User: The target is a DUF1825 domain-containing protein from Caudoviricetes: MSDFFKNEMVRGDIQEMAELQQYCMRAMMTFPALSPEKQYEYFDVLMTLIEKQKIFYTRLTLSDDEEAKEMLKSMRDGALLLGAEPGENLLEMFDDLLTKVEKMRAEAQRRMDA

The starting binder is a nanobody: EVQLVESGGGVVQPGGSLRLSCAASGFELSLYFMYWYRQAAGIERELIATIGMGGNTDYVDSVKGRFTISRDNSENTMYLQMNSLRAEDTGLYYCARGAGILGIDTYWGQGTLVTVSS

The predicted pose of the binder on its target:
Amino acid sequence: MSDFFKNEMVRGDIQEMAELQQYCMRAMMTFPALSPEKQYEYFDVLMTLIEKQKIFYTRLTLSDDEEAKEMLKSMRDGALLLGAEPGENLLEMFDDLLTKVEKMRAEAQRRMDA
Amino acid sequence: EVQLVESGGGVVQPGGSLRLSCAASGFELSLYFMYWYRQAAGIERELIATIGMGGNTDYVDSVKGRFTISRDNSENTMYLQMNSLRAEDTGLYYCARGAGILGIDTYWGQGTLVTVSS
């Protein structure tokens, strides 16, 4: 394991993101059956996860670590699969993705209020 | 270069056991959200088990208590121990690596076939 990923603060951030990712994956498996309230909760957690990954991205860019470079590539691939528009940099793609998820959360909120 | 190679599939009787392996190269497996999927003929791939970067595991209800996902970081290999196998477990089993956001898979192995029949 590289020196970057041996850092306890880095590992703590990874663990937090992993817990949110696990929640989101489980919710996504049953998404159509979720109530509007649970769909809202899912999008809220998803936005929190994307914000944390956006912050973690900046730490990765400051490292010359080869595993950090591979993880940056994987984060870009994930953003594209989630519907982010291709951008010049990952921060732009994260901001686009947050905007799209916020619209989905607002739609779920409207269904709750109807 | 990222590669995932599944192995350990075969023919087994109902009630039997198999252990599947997913050998990873080109990345440290423990830094990623990892998955097992299965695909029966004519059906979309089904996520059945996950192991997170911190080692937390999760399973769909149909395999809970029968399947166990694990990993060996020294071998850079993930495993799926399958016990009490049933006919409906028959299918092609894939491992996959998550992309770091939501753990959506972006790299797949070729799959290993599991057939449960008497």
């Amino acid at each position: 394991m590289s020196d970057f990923f041996k850092n306890e603060m880095v590992r703590g951030d990874i663990q937090e993101m992993a817990e949110l990712q696990q929640y989101c994956m489980r919710a996504m498996m049953t998404f159509p059956a979720l109530s509007p309230e649970k769909q809202y909760e899912y999008f809220d957690v998803l936005m929190t996860l994307i914000e944390k990954q956006k912050i973690f991205y900046t730490r990765l860019t400051l490292s010359d670590d080869e595993e950090a470079k591979e993880m940056l590539k994987s984060m870009r691939d994930g953003a594209l699969l989630l519907g982010a528009e291709p951008g010049e940099n990952l921060l732009e793609m994260f901001d686009d993705l947050l905007t799209k998820v916020e619209k989905m959360r607002a739609e779920a909120q409207r269904r709750m209020d109807a | 270069e990222v590669q995932l190679v599944e192995s350990g599939g075969g023919v087994v009787q109902p009630g039997g056991s198999l252990r599947l392996s997913c050998a990873a190269s080109g990345f440290e497996l423990s830094l990623y959200f990892m998955y097992w999927y299965r695909q029966a003929a004519g059906i979309e791939r089904e996520l059945i088990a996950t192991i997170g970067m911190g080692g937390n595991t999760d399973y769909v209800d149909s395999v809970k208590g029968r399947f166990t996902i694990s990993r060996d970081n020294s071998e850079n290999t993930m495993y799926l121990q399958m016990n009490s196998l049933r006919a409906e477990d028959t299918g092609l089993y894939y491992c996959a690596r998550g992309a770091g956001i939501l753990g959506i898979d972006t790299y797949w192995g070729q799959g290993t076939l599991v057939t449960v029949s008497s």

Where do they meet?

Model: On a largely helical surface of the target. Numbering runs sequentially along each chain, without an antibody scheme. The binder's CDR1 lies against target F5, E67 and M71, CDR2 against target I14, Q22 and R26, and CDR3 against a hydrophobic patch including target L81, L82 and F94. All structures and outcomes here are computed, and none of these binders has been made or measured.

User: The starting design is our incumbent, the best so far. Binder G100, in CDR3, grazes target Q53 and S74. True or false: G100N alters binding very little.

Model: False; predicted binding deteriorates. The mutant has no reliable pose, so its contacts cannot explain why. The loop may need glycine's small size or backbone freedom.

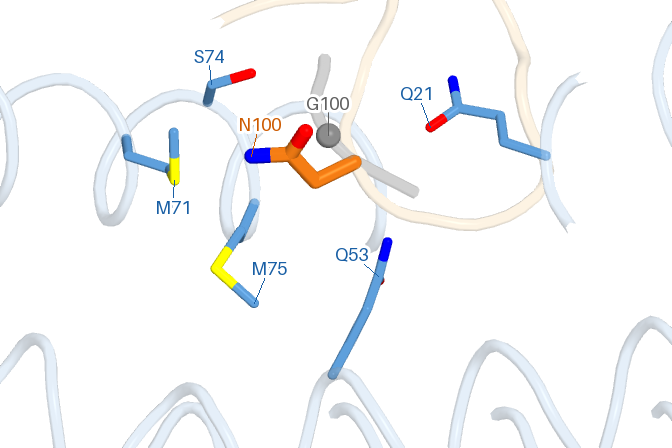
Binder change G100N, with the old side chain gray, the new one orange, and target residues including Q53 and S74 blue. In every panel, a dashed line is a polar contact in that particular model; some don't hold up in repeat predictions, and the text doesn't count them.

User: Binder I104, in CDR3, rests against target L81 and L82. Is I104L good or bad for binding?

Model: Neither, by prediction, so I104 stays. Leucine keeps target L82 but loses L81. Elsewhere, binder D58 gains packing against target R26, and binder L47 leaves target M25. Either hydrophobic isomer seems adequate.

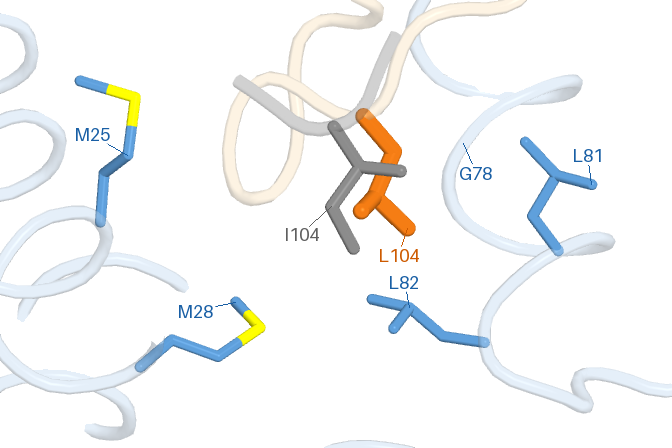
Binder change I104L near target M25, L81 and L82.

User: Binder D58, in CDR2, lies against target Q22 and forms a salt bridge with target R26. How does the D58W mutant bind compared with the incumbent?

Model: It is predicted to bind more weakly. No dependable pose emerges, but tryptophan cannot supply the negative charge that pairs with target R26, a plausible cause.

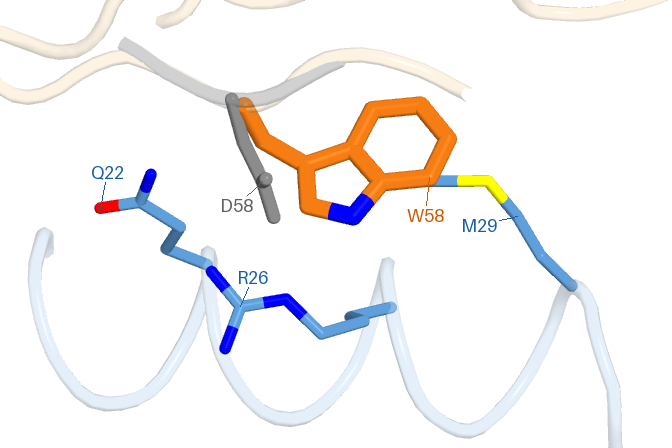
Binder change D58W, laid onto the earlier design's pose, with target Q22, R26 and M29.

User: Binder A99, in CDR3, just brushes target S74 and G78. What happens to binding with A99D?

Model: It is expected to go down. The mutant's placement is uncertain; a larger, charged side chain may be hard to accommodate against this helix.

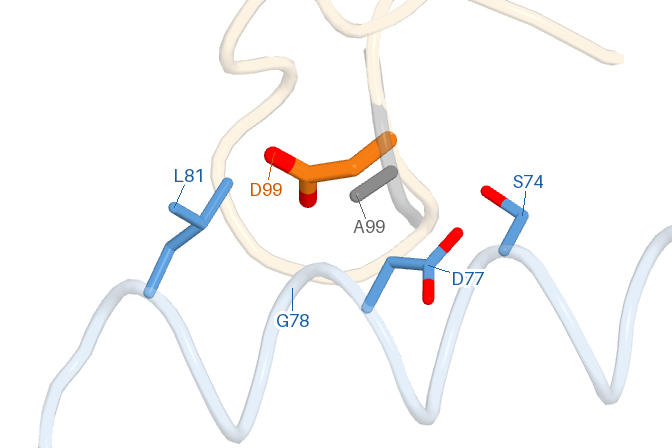
Binder change A99D beside target S74, D77 and G78.

User: Binder E28, in CDR1, sits near target E67, which is also negative. True or false: E28T makes little difference.

Model: False; predicted binding improves, and this mutant becomes the incumbent. T28 hydrogen-bonds to target E67, although binder L47 loses contact with target M25. Replacing a repulsion with a hydrogen bond probably accounts for the gain.

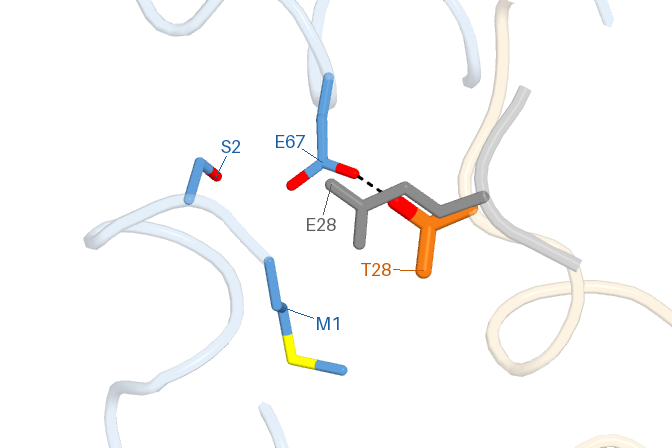
Binder change E28T with target M1, S2 and E67.

User: Binder G103, in CDR3, makes only glancing contact with target Q21. Good or bad: G103Q?

Model: Bad, according to the prediction. Without a trustworthy pose, I can only suggest that glutamine crowds the target or disturbs a turn that glycine permits.

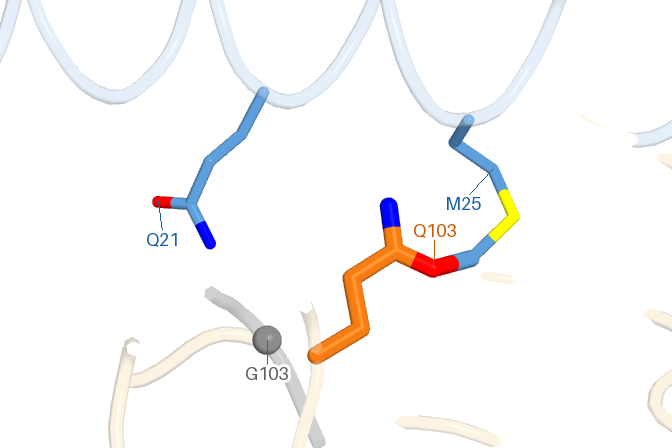
Binder change G103Q beside target Q21 and M25.

User: Binder Y32, in CDR1, leans on target M71. Describe how Y32I binds relative to the incumbent.

Model: Far more weakly, in the prediction, and with no clear pose. A flat aromatic ring often pairs well with methionine, and branched isoleucine may not reproduce that fit.

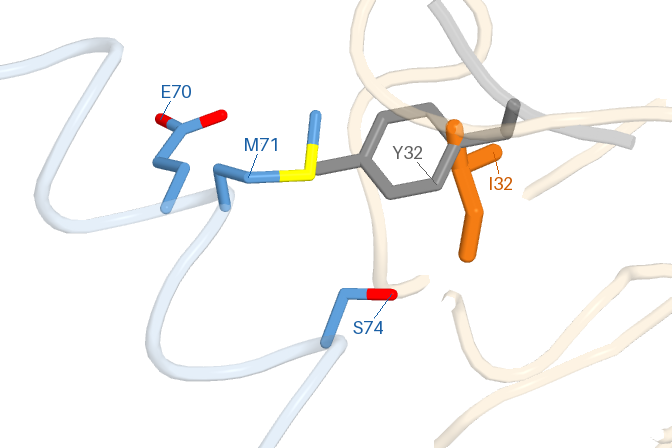
Binder change Y32I with target E70, M71 and S74.

User: Binder L31 contacts target F5, next to binder Y32 on target M71. What happens with L31M and Y32V together?

Model: Computed binding drops sharply, and the mutant cannot be placed reliably. Losing the ring is a reasonable suspect given Y32I, but this pair does not separate the two effects.

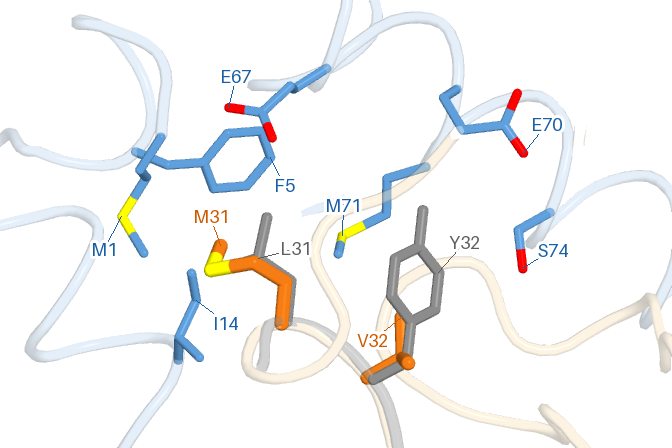
Binder changes L31M and Y32V, laid onto the earlier design's pose, with target F5, E67 and M71.

User: Binder T28 hydrogen-bonds to target E67. True or false: T28A leaves binding much the same.

Model: False; predicted binding deteriorates greatly. There is no convincing pose to inspect. Alanine lacks the hydroxyl for that bond, which suggests that threonine contributes more than the removal of glutamate's charge.

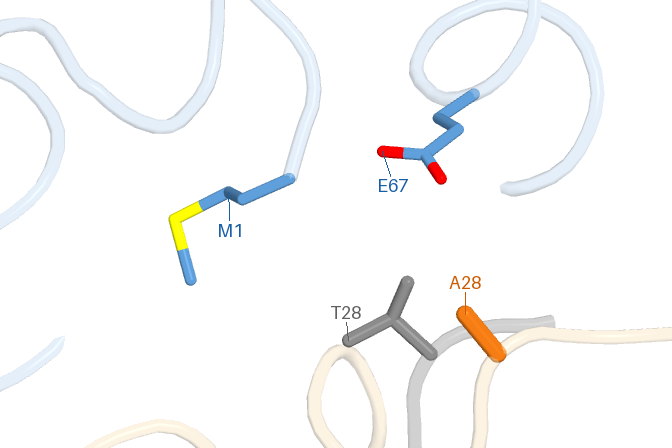
Binder change T28A near target M1 and E67.

User: Binder M53, in CDR2, sits against target I14 and A18. Is M53A good or bad?

Model: Good, by prediction, and it joins E28T in the incumbent. Alanine only skims those two residues, while binder F33 gains contact with target M25. A smaller side chain may let the neighboring surface settle better.

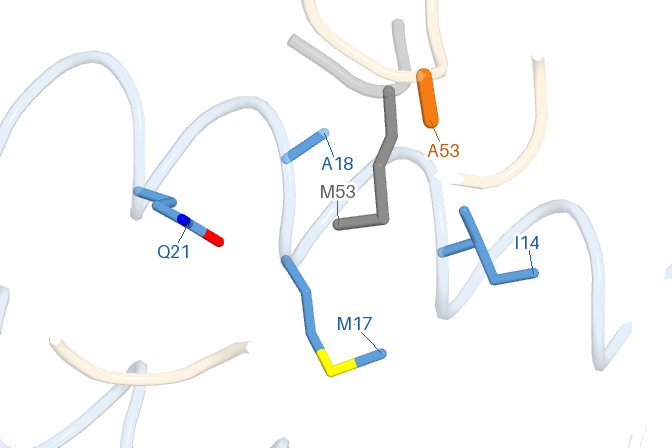
Binder change M53A with target I14, M17 and A18.

User: Binder F33, in CDR1, contacts target A18, Q21, Q22 and M25, while binder D105, in CDR3, grazes target L81. How does a mutant with F33L and D105P compare?

Model: It is predicted to bind far more tightly and becomes the incumbent. L33 keeps target Q21 and Q22, and P105 still hardly meets target L81. Binder N56 gains a hydrogen bond to target E19, and the backbone of binder A99 bonds to target S74 and the backbone of target M75. Leucine may allow a closer approach, and proline may stiffen CDR3, but neither can be credited alone.

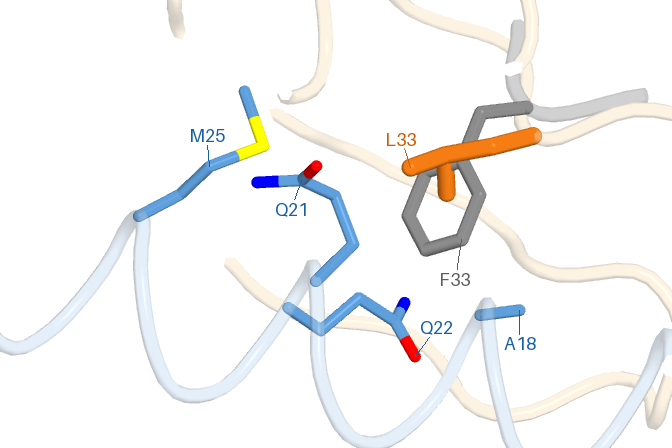
Binder change F33L with target A18, Q21, Q22 and M25.

User: Binder I101, in CDR3, nestles among target M75, A79, M93 and F94. What happens with I101A?

Model: Predicted binding stays put, so I101 remains. Alanine contacts target M17 and M75, and its backbone bonds to target Q53. Binder L102 gains target M75 and G78, while binder A99 loses its backbone bonds and binder R97 its salt bridge to target E70. The loop appears to rearrange, with gains offsetting losses.

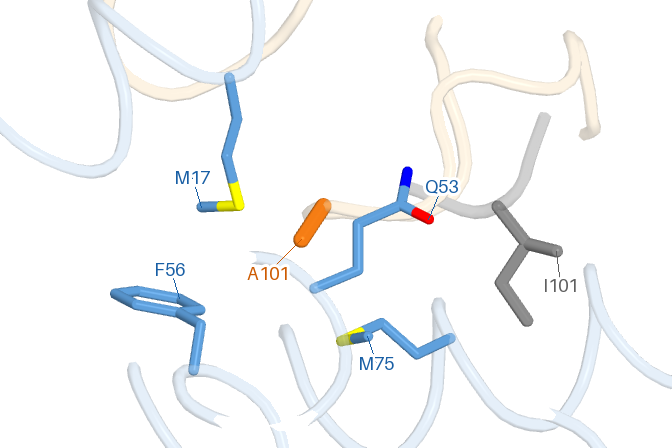
Binder change I101A, with the old binder laid onto the new pose, near target M17, Q53 and M75.

User: Back to binder T28 and its hydrogen bond to target E67. True or false: T28S has very little effect.

Model: False; modelled binding weakens. Serine keeps the bond, so the contacts do not explain the loss. Threonine's extra methyl group may help orient the hydroxyl or shape the loop.

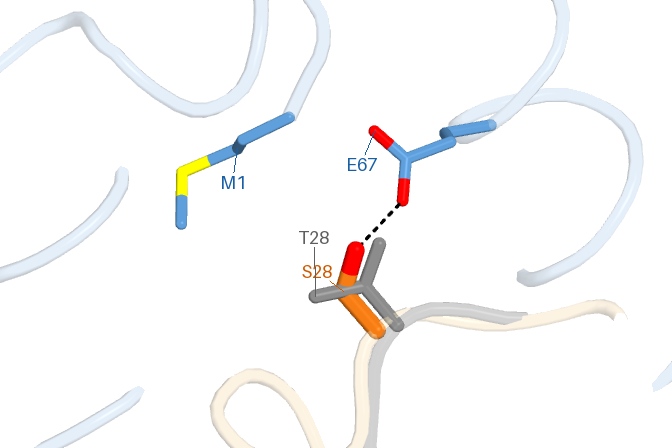
Binder change T28S beside target M1 and E67.

User: Binder Y32 still rests on target M71. Good or bad: Y32L?

Model: Very bad for predicted binding. Leucine scarcely reaches target M71, and hydrogen bonds disappear from binder N56, A99 and G100 to target E19, M75 and Q53, respectively. Alongside the isoleucine and valine mutants, this suggests that hydrophobicity is insufficient and that tyrosine helps position the wider interface.

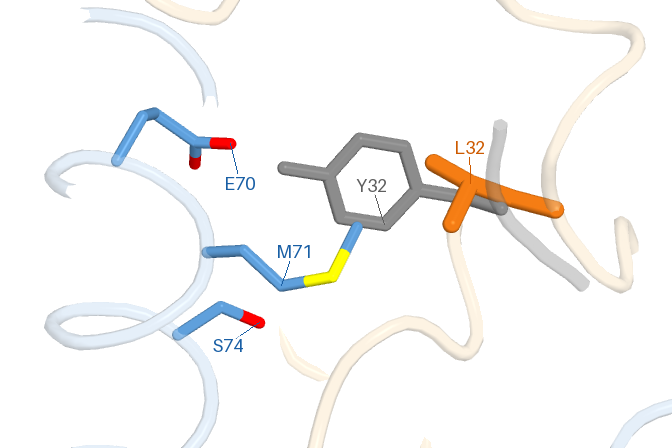
Binder change Y32L near target E70, M71 and S74.

User: Binder N56, in CDR2, hydrogen-bonds to target E19 and, through its backbone, to target Q22. Describe how N56R compares with the incumbent.

Model: It is expected to bind more weakly. Arginine lies against both residues and keeps the backbone bond, but loses the bond to target E19 and approaches positively charged target R26. That repulsion, with lost bonds to target S74 elsewhere, probably outweighs some added CDR1 contacts.

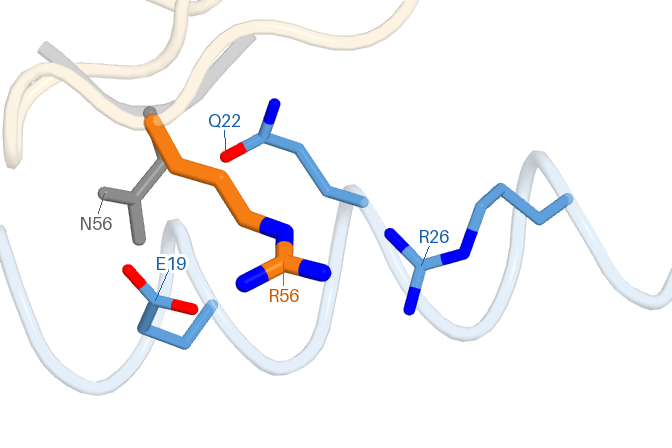
Binder change N56R with target E19, Q22 and R26.

User: The backbone of binder A99 now bonds to target S74 and M75. What happens with A99W?

Model: Predicted binding goes down. Tryptophan reaches target I14, M17, F56, M71, S74 and M75, and bonds to the backbone of target M71. However, the earlier backbone bonds vanish, binder G103 loses its bond to target Q21, and binder I104 leaves target L81. The bulk seems to displace CDR3, costing more than the added packing returns.

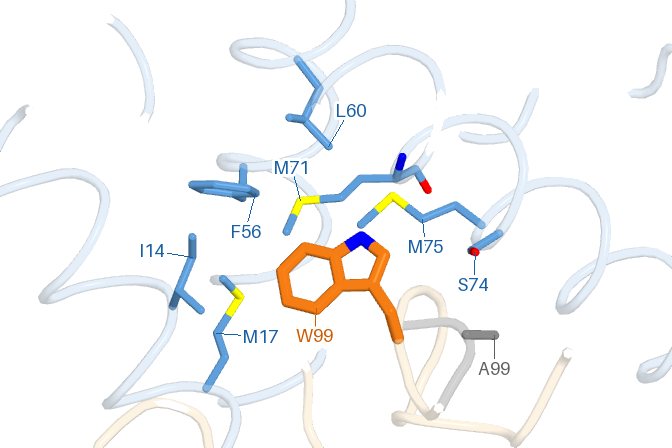
Binder change A99W among target I14, M17, F56, M71 and M75.

User: Binder A53 lightly brushes target I14, Q15 and A18. True or false: A53V hardly affects binding.

Model: False; computed binding deteriorates. Valine makes fuller contact with all three, but binder N56 and G100 lose their bonds to target E19 and Q53. Like methionine, it may hold the binder away from its best fit.

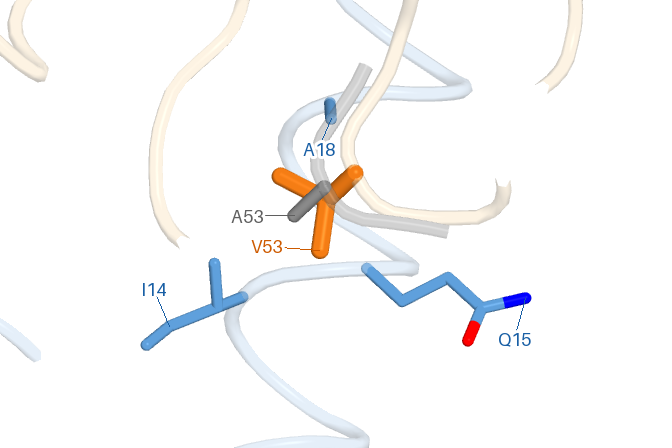
Binder change A53V beside target I14, Q15 and A18.

User: Which design comes out best overall?

Model: The incumbent carrying E28T, F33L, M53A and D105P, which is predicted to bind far better than the start: EVQLVESGGGVVQPGGSLRLSCAASGFTLSLYLMYWYRQAAGIERELIATIGAGGNTDYVDSVKGRFTISRDNSENTMYLQMNSLRAEDTGLYYCARGAGILGIPTYWGQGTLVTVSS

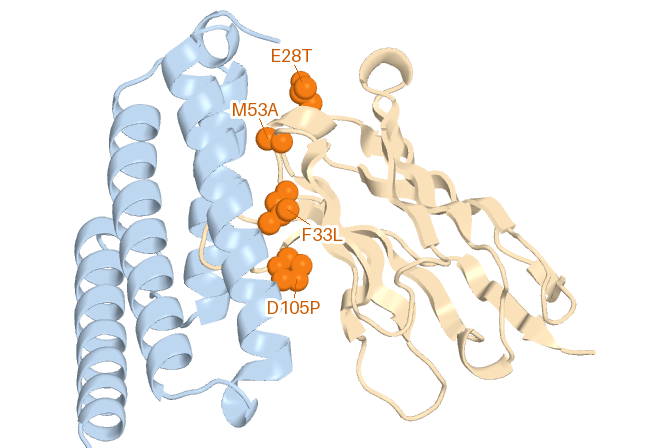
The whole final complex, with the target pale blue, the binder pale orange, and side chains that differ from the start as orange spheres.

User: What does this target want from a binder?

Model: In CDR1, the predictions favor tyrosine at binder position 32 against target M71, and threonine at 28 bonding to target E67. In CDR2, they favor matched polar partners: binder N56 with target E19, and acidic binder D58 with target R26. Binder L33 and P105 are favored as a pair.

They also favor small residues where the chains come close: alanine at binder positions 53 and 99, and glycine at 100 and 103. The last three bond to the target through their backbones. Binder I101, L102 and I104 cover the hydrophobic patch around target M75, L82 and F94, with some latitude, since alanine at 101 or leucine at 104 does about as well.

The predictions argue against aliphatic replacements for binder Y32, like charges near target E67 or R26, and extra bulk at the small positions, even when that bulk adds contacts.